# Recognition of a Methylophilus adenylosuccinate synthase by a minibinder

The target is adenylosuccinate synthase, or possibly one domain of it, from an unclassified Methylophilus.

Target sequence: MDHKTLTELGVKWLKRPNSQGGHGCIVAARELRSGWDGEIPDAIGFRINANAVISIVLEAKATRADFLADKHKKHRTAGMGRYRYYICPTDLIKPEELPEKWGLIYANERGHLKVVAGPASKIKDGYVKYNEALRADMFEPDCDREQWLLVRLLSRVGDVEQMNEWIKESKRQATRYLTENIKLKEDLKNRNLELMQLKLSQKDPTMFNERGVLKRHEREEKAS

Starting binder sequence: SIEKLDKMIALLGDDPKKAEKLAKKIKKRVKDPEERKELKEAAMGMYNFTGDKSLKILSARLK

The predicted pose of the binder on its target:
Amino acid sequence: MDHKTLTELGVKWLKRPNSQGGHGCIVAARELRSGWDGEIPDAIGFRINANAVISIVLEAKATRADFLADKHKKHRTAGMGRYRYYICPTDLIKPEELPEKWGLIYANERGHLKVVAGPASKIKDGYVKYNEALRADMFEPDCDREQWLLVRLLSRVGDVEQMNEWIKESKRQATRYLTENIKLKEDLKNRNLELMQLKLSQKDPTMFNERGVLKRHEREEKAS
Amino acid sequence: SIEKLDKMIALLGDDPKKAEKLAKKIKKRVKDPEERKELKEAAMGMYNFTGDKSLKILSARLK
């Protein structure tokens, strides 16, 4: 399982509700551009709880060499994420090898995830155990860098006001097309009626008035 | 003990029907006011972590 697949699974997990074994993030992203000072995580999710923004970082390790190299980096704990997890293929990293406060997620060959360490692994054990894990494994993230990253993520959408105007215009267009479709269907129905009347007039002219409309339809013509 | 009920609270999520059923179950099985208070606090604690409104409602129903 490659690094890209792990990060894709990780983003889905970040958004998954806590009750379903995820972290309940309302936004999550991967393929974060590098080129600024400091490390950028492989994936990050954010959630809002009461008055707090909570960040969760994932680091994907497809090979043991990548894990061992990352384990020795001096700066990884000064970065982003209130909660931090490795995600790797099943058994690639053992729980006892984890740096302090880091969680662990296994991905199997079918893309199923199992949380084997960290706060999300404790929610099934009840509130007391979950709360203990949340407090024990909490980092102090660099909030300025997280804000910087959030602004970059928002900029991928472009101008929010332009996006809103585009949505409004798209809805107006959809309504116009629906209205036109209804009108075209009515026109087609009317054309088919006219064709039927013409065919009947060629076979039996006495069934029609002096304008070529079936006599039984004469009331409808006068009402229009 | 109330440990099983605490686990059910932690996994409740945002499910109003399960929250109502769980509230009735707790009121029926847990008569000790202090144990009810612990479960009420667990529901509110989970609400503070997850934001699921069913947990806040459950906490309010446990008196």

All structures and binding effects described here are computed, and none comes from experimental measurement.

## 1. D6→T + A42→G + D52→E

This variant is predicted to be strongly deleterious relative to the starting design, which remains the reference. There, binder D6 in helix 1 rests against target G126 and Y127 and hydrogen-bonds to the Y127 backbone. Binder A42 in helix 3 also meets Y127, while D52, in a loop, has no stable partner. The variant cannot be placed reliably on the target, and no single change can be blamed.

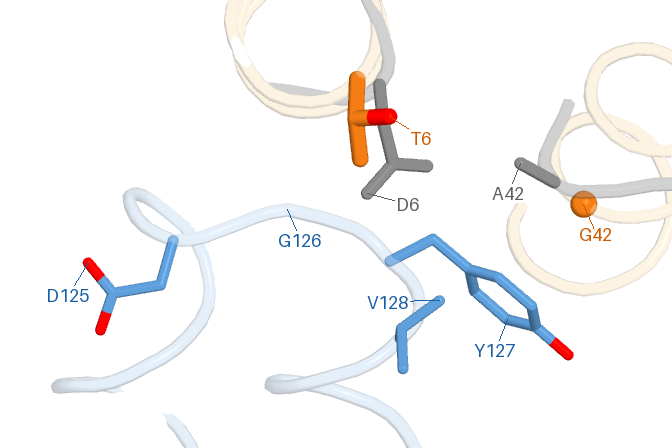
D6→T and A42→G are laid onto the earlier pose near target G126 and Y127, with old side chains gray, new ones orange and target residues blue. Throughout, dashed lines are the polar contacts of just the one model drawn; the text follows the consensus of the predictions, so the two can differ.

## 2. M46→Y

Tyrosine here makes the design much less likely to bind, by the model. Binder M46, in helix 3, lies against target I123, Y127 and Y130. With the change, no dependable binding arrangement emerges. A flexible methionine can presumably adapt to this hydrophobic surface in a way that a broad, rigid ring cannot.

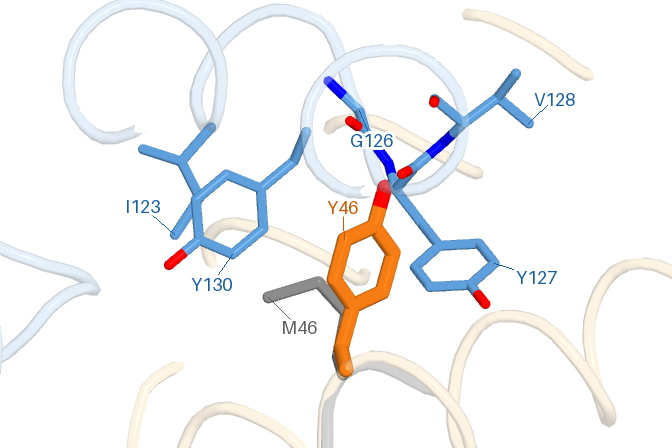
M46→Y is laid onto the earlier pose beside target I123, Y127 and Y130.

## 3. Y47→R + N48→L

The pair scores far below the reference, and its position on the target is uncertain. Both sites belong to binder helix 3, where Y47 has no lasting target contact and N48 only grazes target N49. Such sparse contacts do not explain the loss.

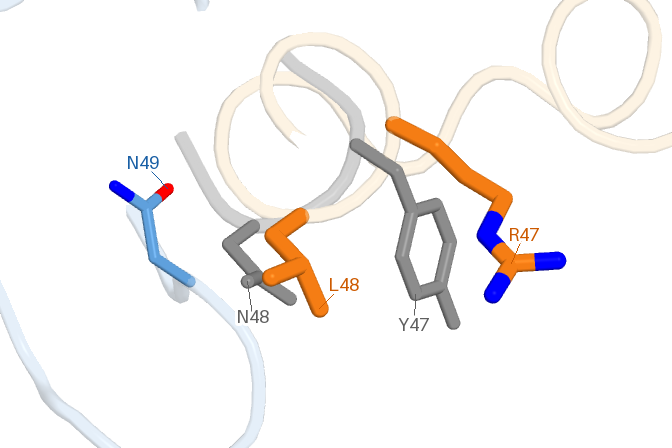
Binder changes Y47→R and N48→L are shown with target N49.

## 4. L55→N

This change is expected to enhance affinity, and the variant becomes the reference. Neither leucine nor asparagine at this helix 4 site touches the target steadily, so the effect is probably indirect. Binder F49 gains target Y83 but loses Y127 and its backbone hydrogen bond to target R47, and binder M46 parts from target I123. These shifts offer no clear reason for the gain.

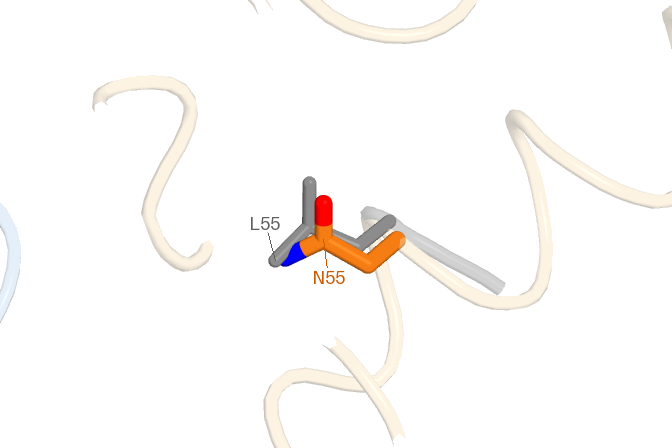
L55→N is shown with no target residue close enough to draw.

## 5. D6→T + F49→E

Together these changes are computed to be highly unfavorable, leaving the complex poorly defined. In the reference, binder D6 hydrogen-bonds to the backbone of target Y127 and V128, and binder F49 in helix 3 nestles against target Y83, Y130 and L134. The variant alters a polar contact and replaces an aromatic ring with a charge, so the cost cannot be assigned to either.

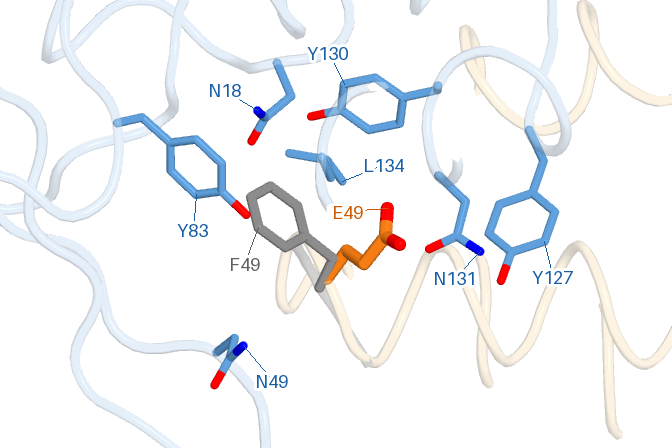
F49→E is laid onto the earlier pose among target Y83, Y130 and L134.

## 6. M46→Q + N48→E

The variant scores far below the reference and has no well-defined place on the target. Binder M46 had contacted target Y127 and Y130, and N48 had a backbone hydrogen bond with target N49. Glutamine is about as long as methionine but polar, which may suit those rings less well, although the new charge at 48 could also contribute.

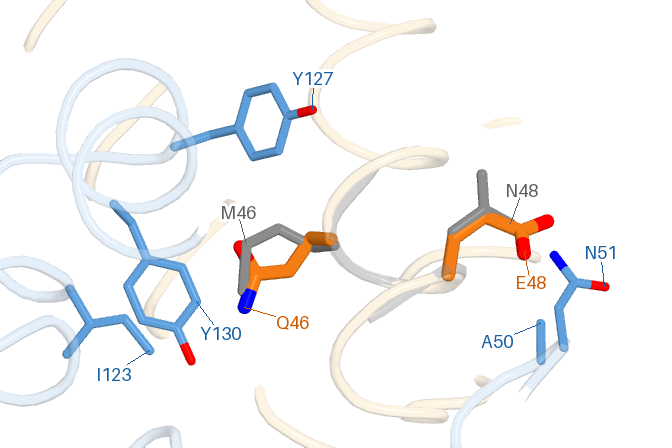
M46→Q and N48→E are laid onto the earlier pose near target A50, N51, Y127 and Y130.

## 7. A42→G + F49→E + D52→E

This combination is predicted to be beneficial, and all three changes pass into the new reference. Binder E49 gives up the phenylalanine's contacts with target Y83 and Y130 but keeps L134. It forms a salt bridge and a backbone hydrogen bond with target R47, and a hydrogen bond with target N49. Binder E52 reaches a target loop that D52 did not hold, hydrogen-bonding to S19 and the backbone of N18 and S19.

Binder G42 only brushes target Y127, which now also meets binder I9, A10 and E38. Binder N48 and T50 lose backbone hydrogen bonds to target N49 and R47, respectively. The new polar network plausibly drives the gain, but no change is isolated. Each appeared earlier in a much lower-scoring combination, so context evidently matters.

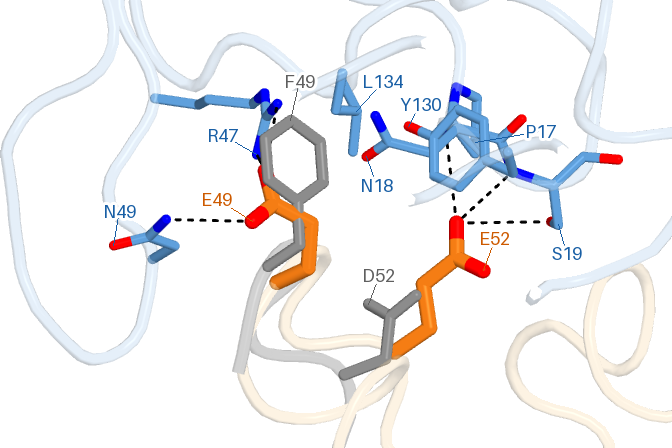
F49→E and D52→E are shown with target N18, S19, R47 and N49.

## 8. A10→V + G42→V + N48→Y

A sharp reduction in affinity is expected, and the model finds no convincing complex. In the reference, binder A10 in helix 1 sits against target G126 and Y127, with G42 just reaching Y127. Binder N48 touches target A50 and pairs with it backbone to backbone. Every replacement adds bulk, so crowding is a reasonable, unproven explanation.

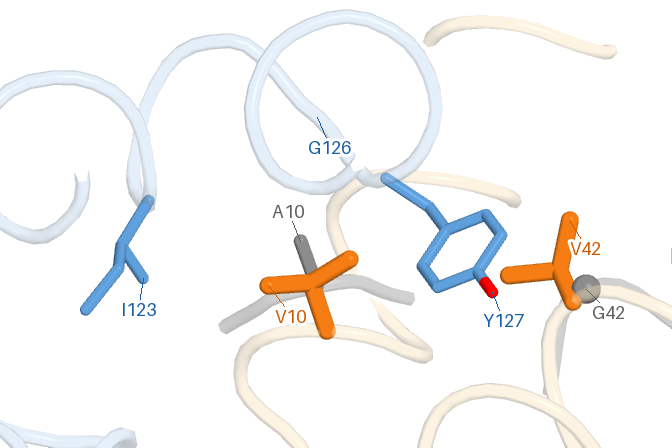
A10→V and G42→V are shown near target I123, G126 and Y127.

## 9. I9→T + A10→V

By the model, this pair is far less likely to bind, and its placement is unresolved. Binder I9 and A10 both lean on target Y127, and A10 also on G126. Threonine offers the ring less hydrophobic surface, while valine may be too wide for the alanine's space. Both variants containing A10→V score poorly, though neither tests it alone.

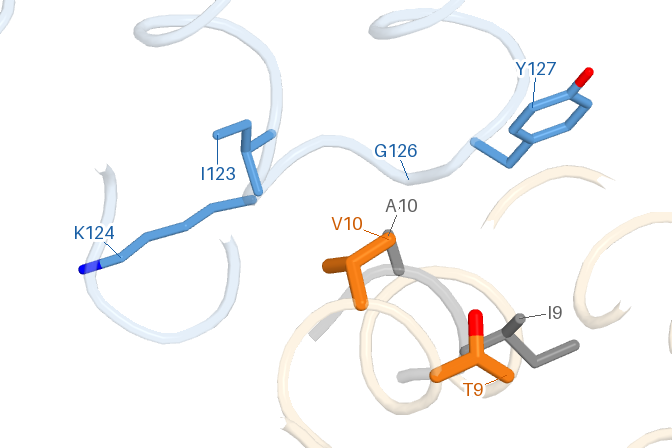
I9→T and A10→V are shown beside target G126 and Y127.

## 10. D6→Y + K7→H

These changes are predicted to be severely deleterious, with no reliable binding geometry. They remove the aspartate that hydrogen-bonds to the backbone of target Y127 and V128, and the helix 1 lysine that lies along target D125 and G126. Rings may fit badly so close to the target's main chain, and histidine also gives up most of the positive charge near D125.

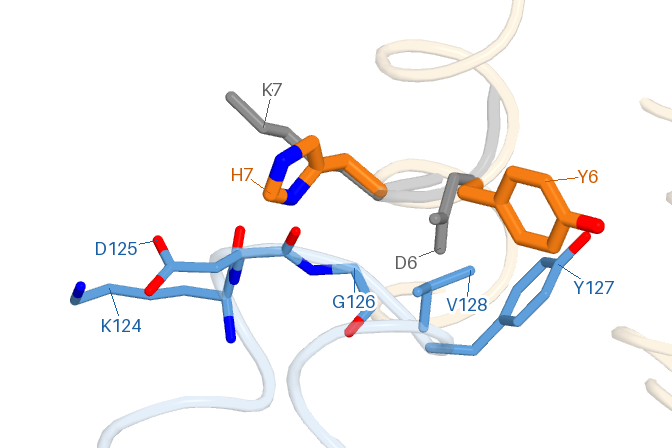
D6→Y and K7→H are laid onto the earlier pose along target K124 to V128.

## 11. E38→K

The charge reversal is predicted to be about neutral, and the reference keeps E38. This helix 3 residue hydrogen-bonds to target Y127 through its own backbone, and lysine does the same. A main-chain contact can survive a change of side chain, which probably explains the tolerance.

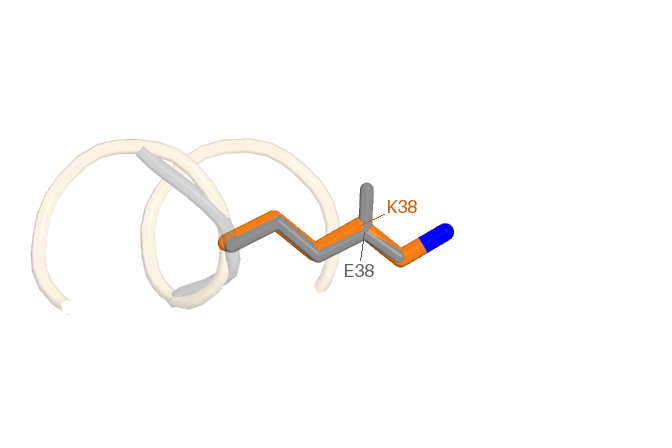
E38→K is shown with no target residue close enough to draw.

## 12. M46→A

Alanine is computed to be very unfavorable, and the binder can no longer be positioned with confidence. The reference methionine spans target I123, Y127 and Y130, a surface that a methyl group is unlikely to cover. With the tyrosine and glutamine variants, this suggests that the site needs length, flexibility and hydrophobicity together.

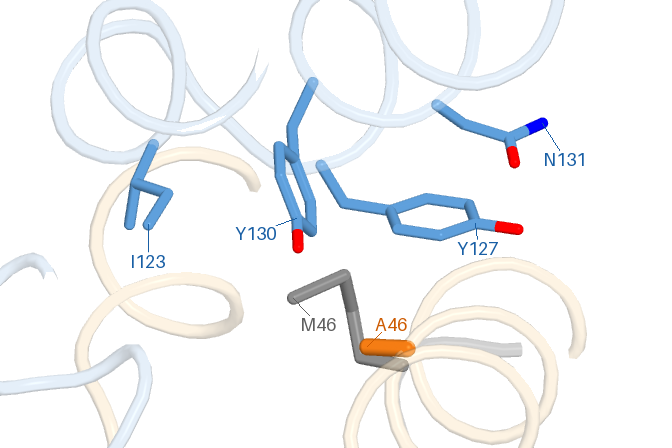
M46→A is shown facing target I123, Y127 and Y130.

## 13. G42→D + E49→V + E52→K

The variant scores far below the reference. Binder V49 contacts target Y127, Y130 and L134 but lacks the glutamate's bonds to target R47 and N49. Binder K52 touches target N18 without the former hydrogen bonds to that loop. Binder D42 presses on target Y127, while D6 loses its packing there and at G126, along with its bond to V128. New contacts, including binder L11 with target S19 and Y47 with target A50, apparently cannot compensate.

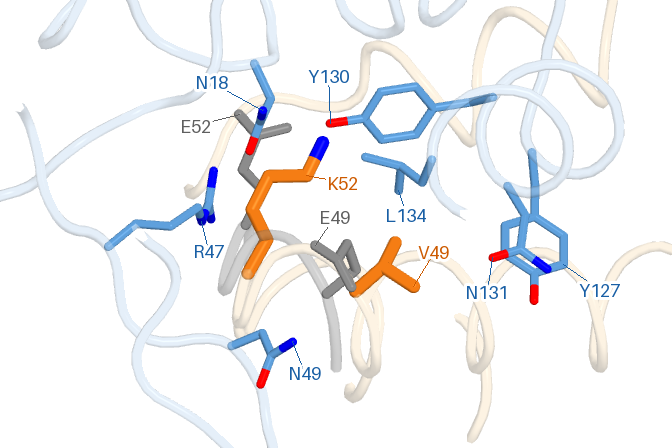
E49→V and E52→K are shown with target N18, R47, N49, Y130 and L134.

## 14. L5→F + D6→T

The model finds this variant more likely to bind, and it becomes the reference. Binder position 5, in helix 1, has no steady target contact before or after. Binder T6 rests on target Y127 and shares a backbone-to-backbone hydrogen bond with it, dropping the aspartate's contacts with G126 and V128. Threonine may seat well against the ring, or F5 may steady the binder. D6→T was also in two much lower-scoring variants, so its value may depend on the surrounding changes.

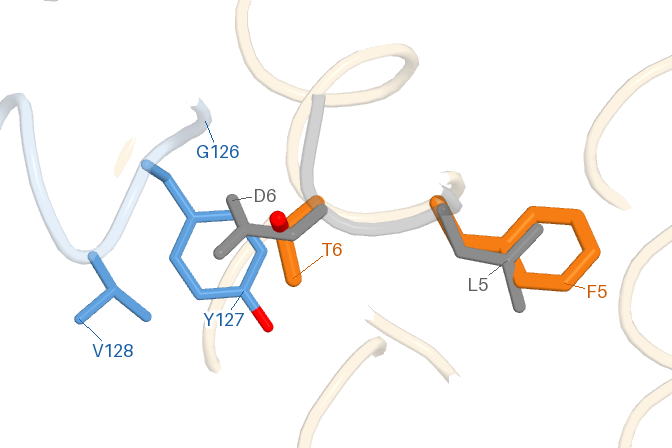
L5→F and D6→T are shown near target G126, Y127 and V128.

## 15. T6→I + A10→E

This pair is expected to reduce affinity greatly and yields no trustworthy complex. Binder T6 had held target Y127, and A10 had fitted against I123, G126 and Y127. Glutamate brings bulk and charge into that largely nonpolar niche, a likely mismatch, though the larger isoleucine at 6 may share the blame.

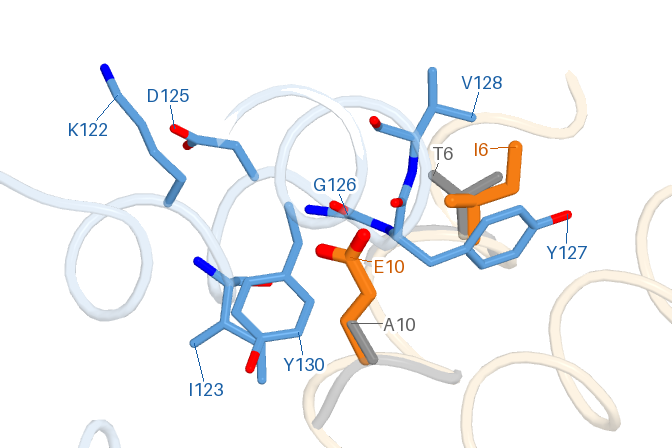
T6→I and A10→E are laid onto the earlier pose near target I123, G126 and Y127.

## 16. T6→G + E52→D

The two changes are computed to be strongly unfavorable. Binder G6 only skims target G126 and Y127, losing the threonine's packing and backbone bond. Binder D52 hardly reaches target N18 and loses the hydrogen bonds to that loop. Despite some new contacts elsewhere, the salt bridge from binder E49 to target R47 disappears, as do the contacts of M46 with target I123 and N48 with target A50.

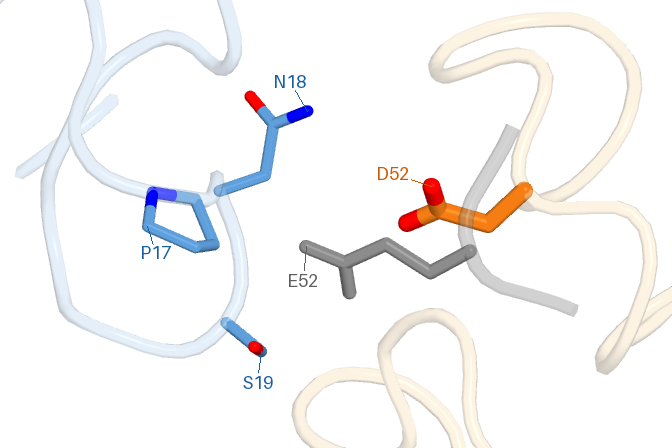
E52→D is shown beside target P17, N18 and S19.

## 17. E52→D

On its own, this change scores below the reference. Aspartate keeps the charge but is one methylene shorter, and it grazes target N18 without the glutamate's hydrogen bonds to N18 and S19. Binder N48 gains a backbone bond to target N49, while E49 loses its bond there and M46 leaves target I123. Reach therefore seems to matter at 52, and the larger loss in variant 16 suggests an added cost from T6→G.

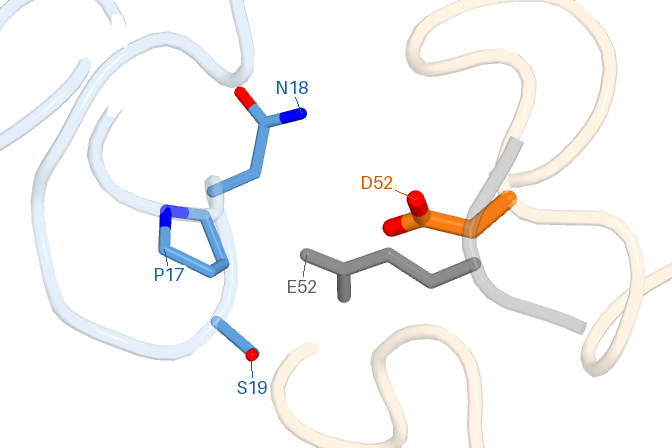
E52→D is shown facing the target loop of P17, N18 and S19.

## What the predictions favor

The best design is variant 14, which carries L5→F + D6→T + A42→G + F49→E + D52→E + L55→N. It scores far above the starting design, with a confidently modelled interface.

Final binder sequence: SIEKFTKMIALLGDDPKKAEKLAKKIKKRVKDPEERKELKEGAMGMYNETGEKSNKILSARLK

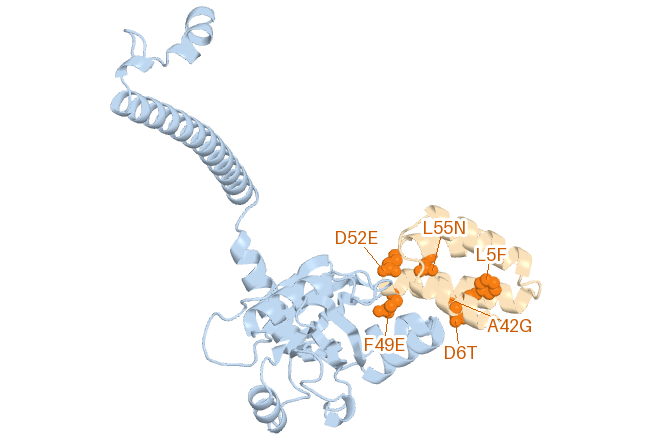
The final complex has the target in pale blue, the binder in pale orange and the side chains that differ from the start as orange spheres.

The predictions favor a close fit around target I123 to Y130. Binder M46 supplies a long, flexible hydrophobic side chain, and both tyrosine and alanine are costly there. Helix 1 contributes a compact T6, a hydrophobic I9 and a small A10 at target Y127, with K7 beside target D125 and L11 against I123 and K124. Added bulk at 6, 10 or 42, or glycine at 6, appears best avoided, although that evidence comes from combined changes.

At the polar part of the site, the predictions favor binder E49 paired with target R47 and N49, and E52, long enough to hydrogen-bond to target N18 and S19. Shortening E52 is unfavorable, and every variant that replaces N48 scores poorly, though none isolates it. Position 38 tolerates either charge, while F5 and N55 belong to the favored design without steadily touching the target.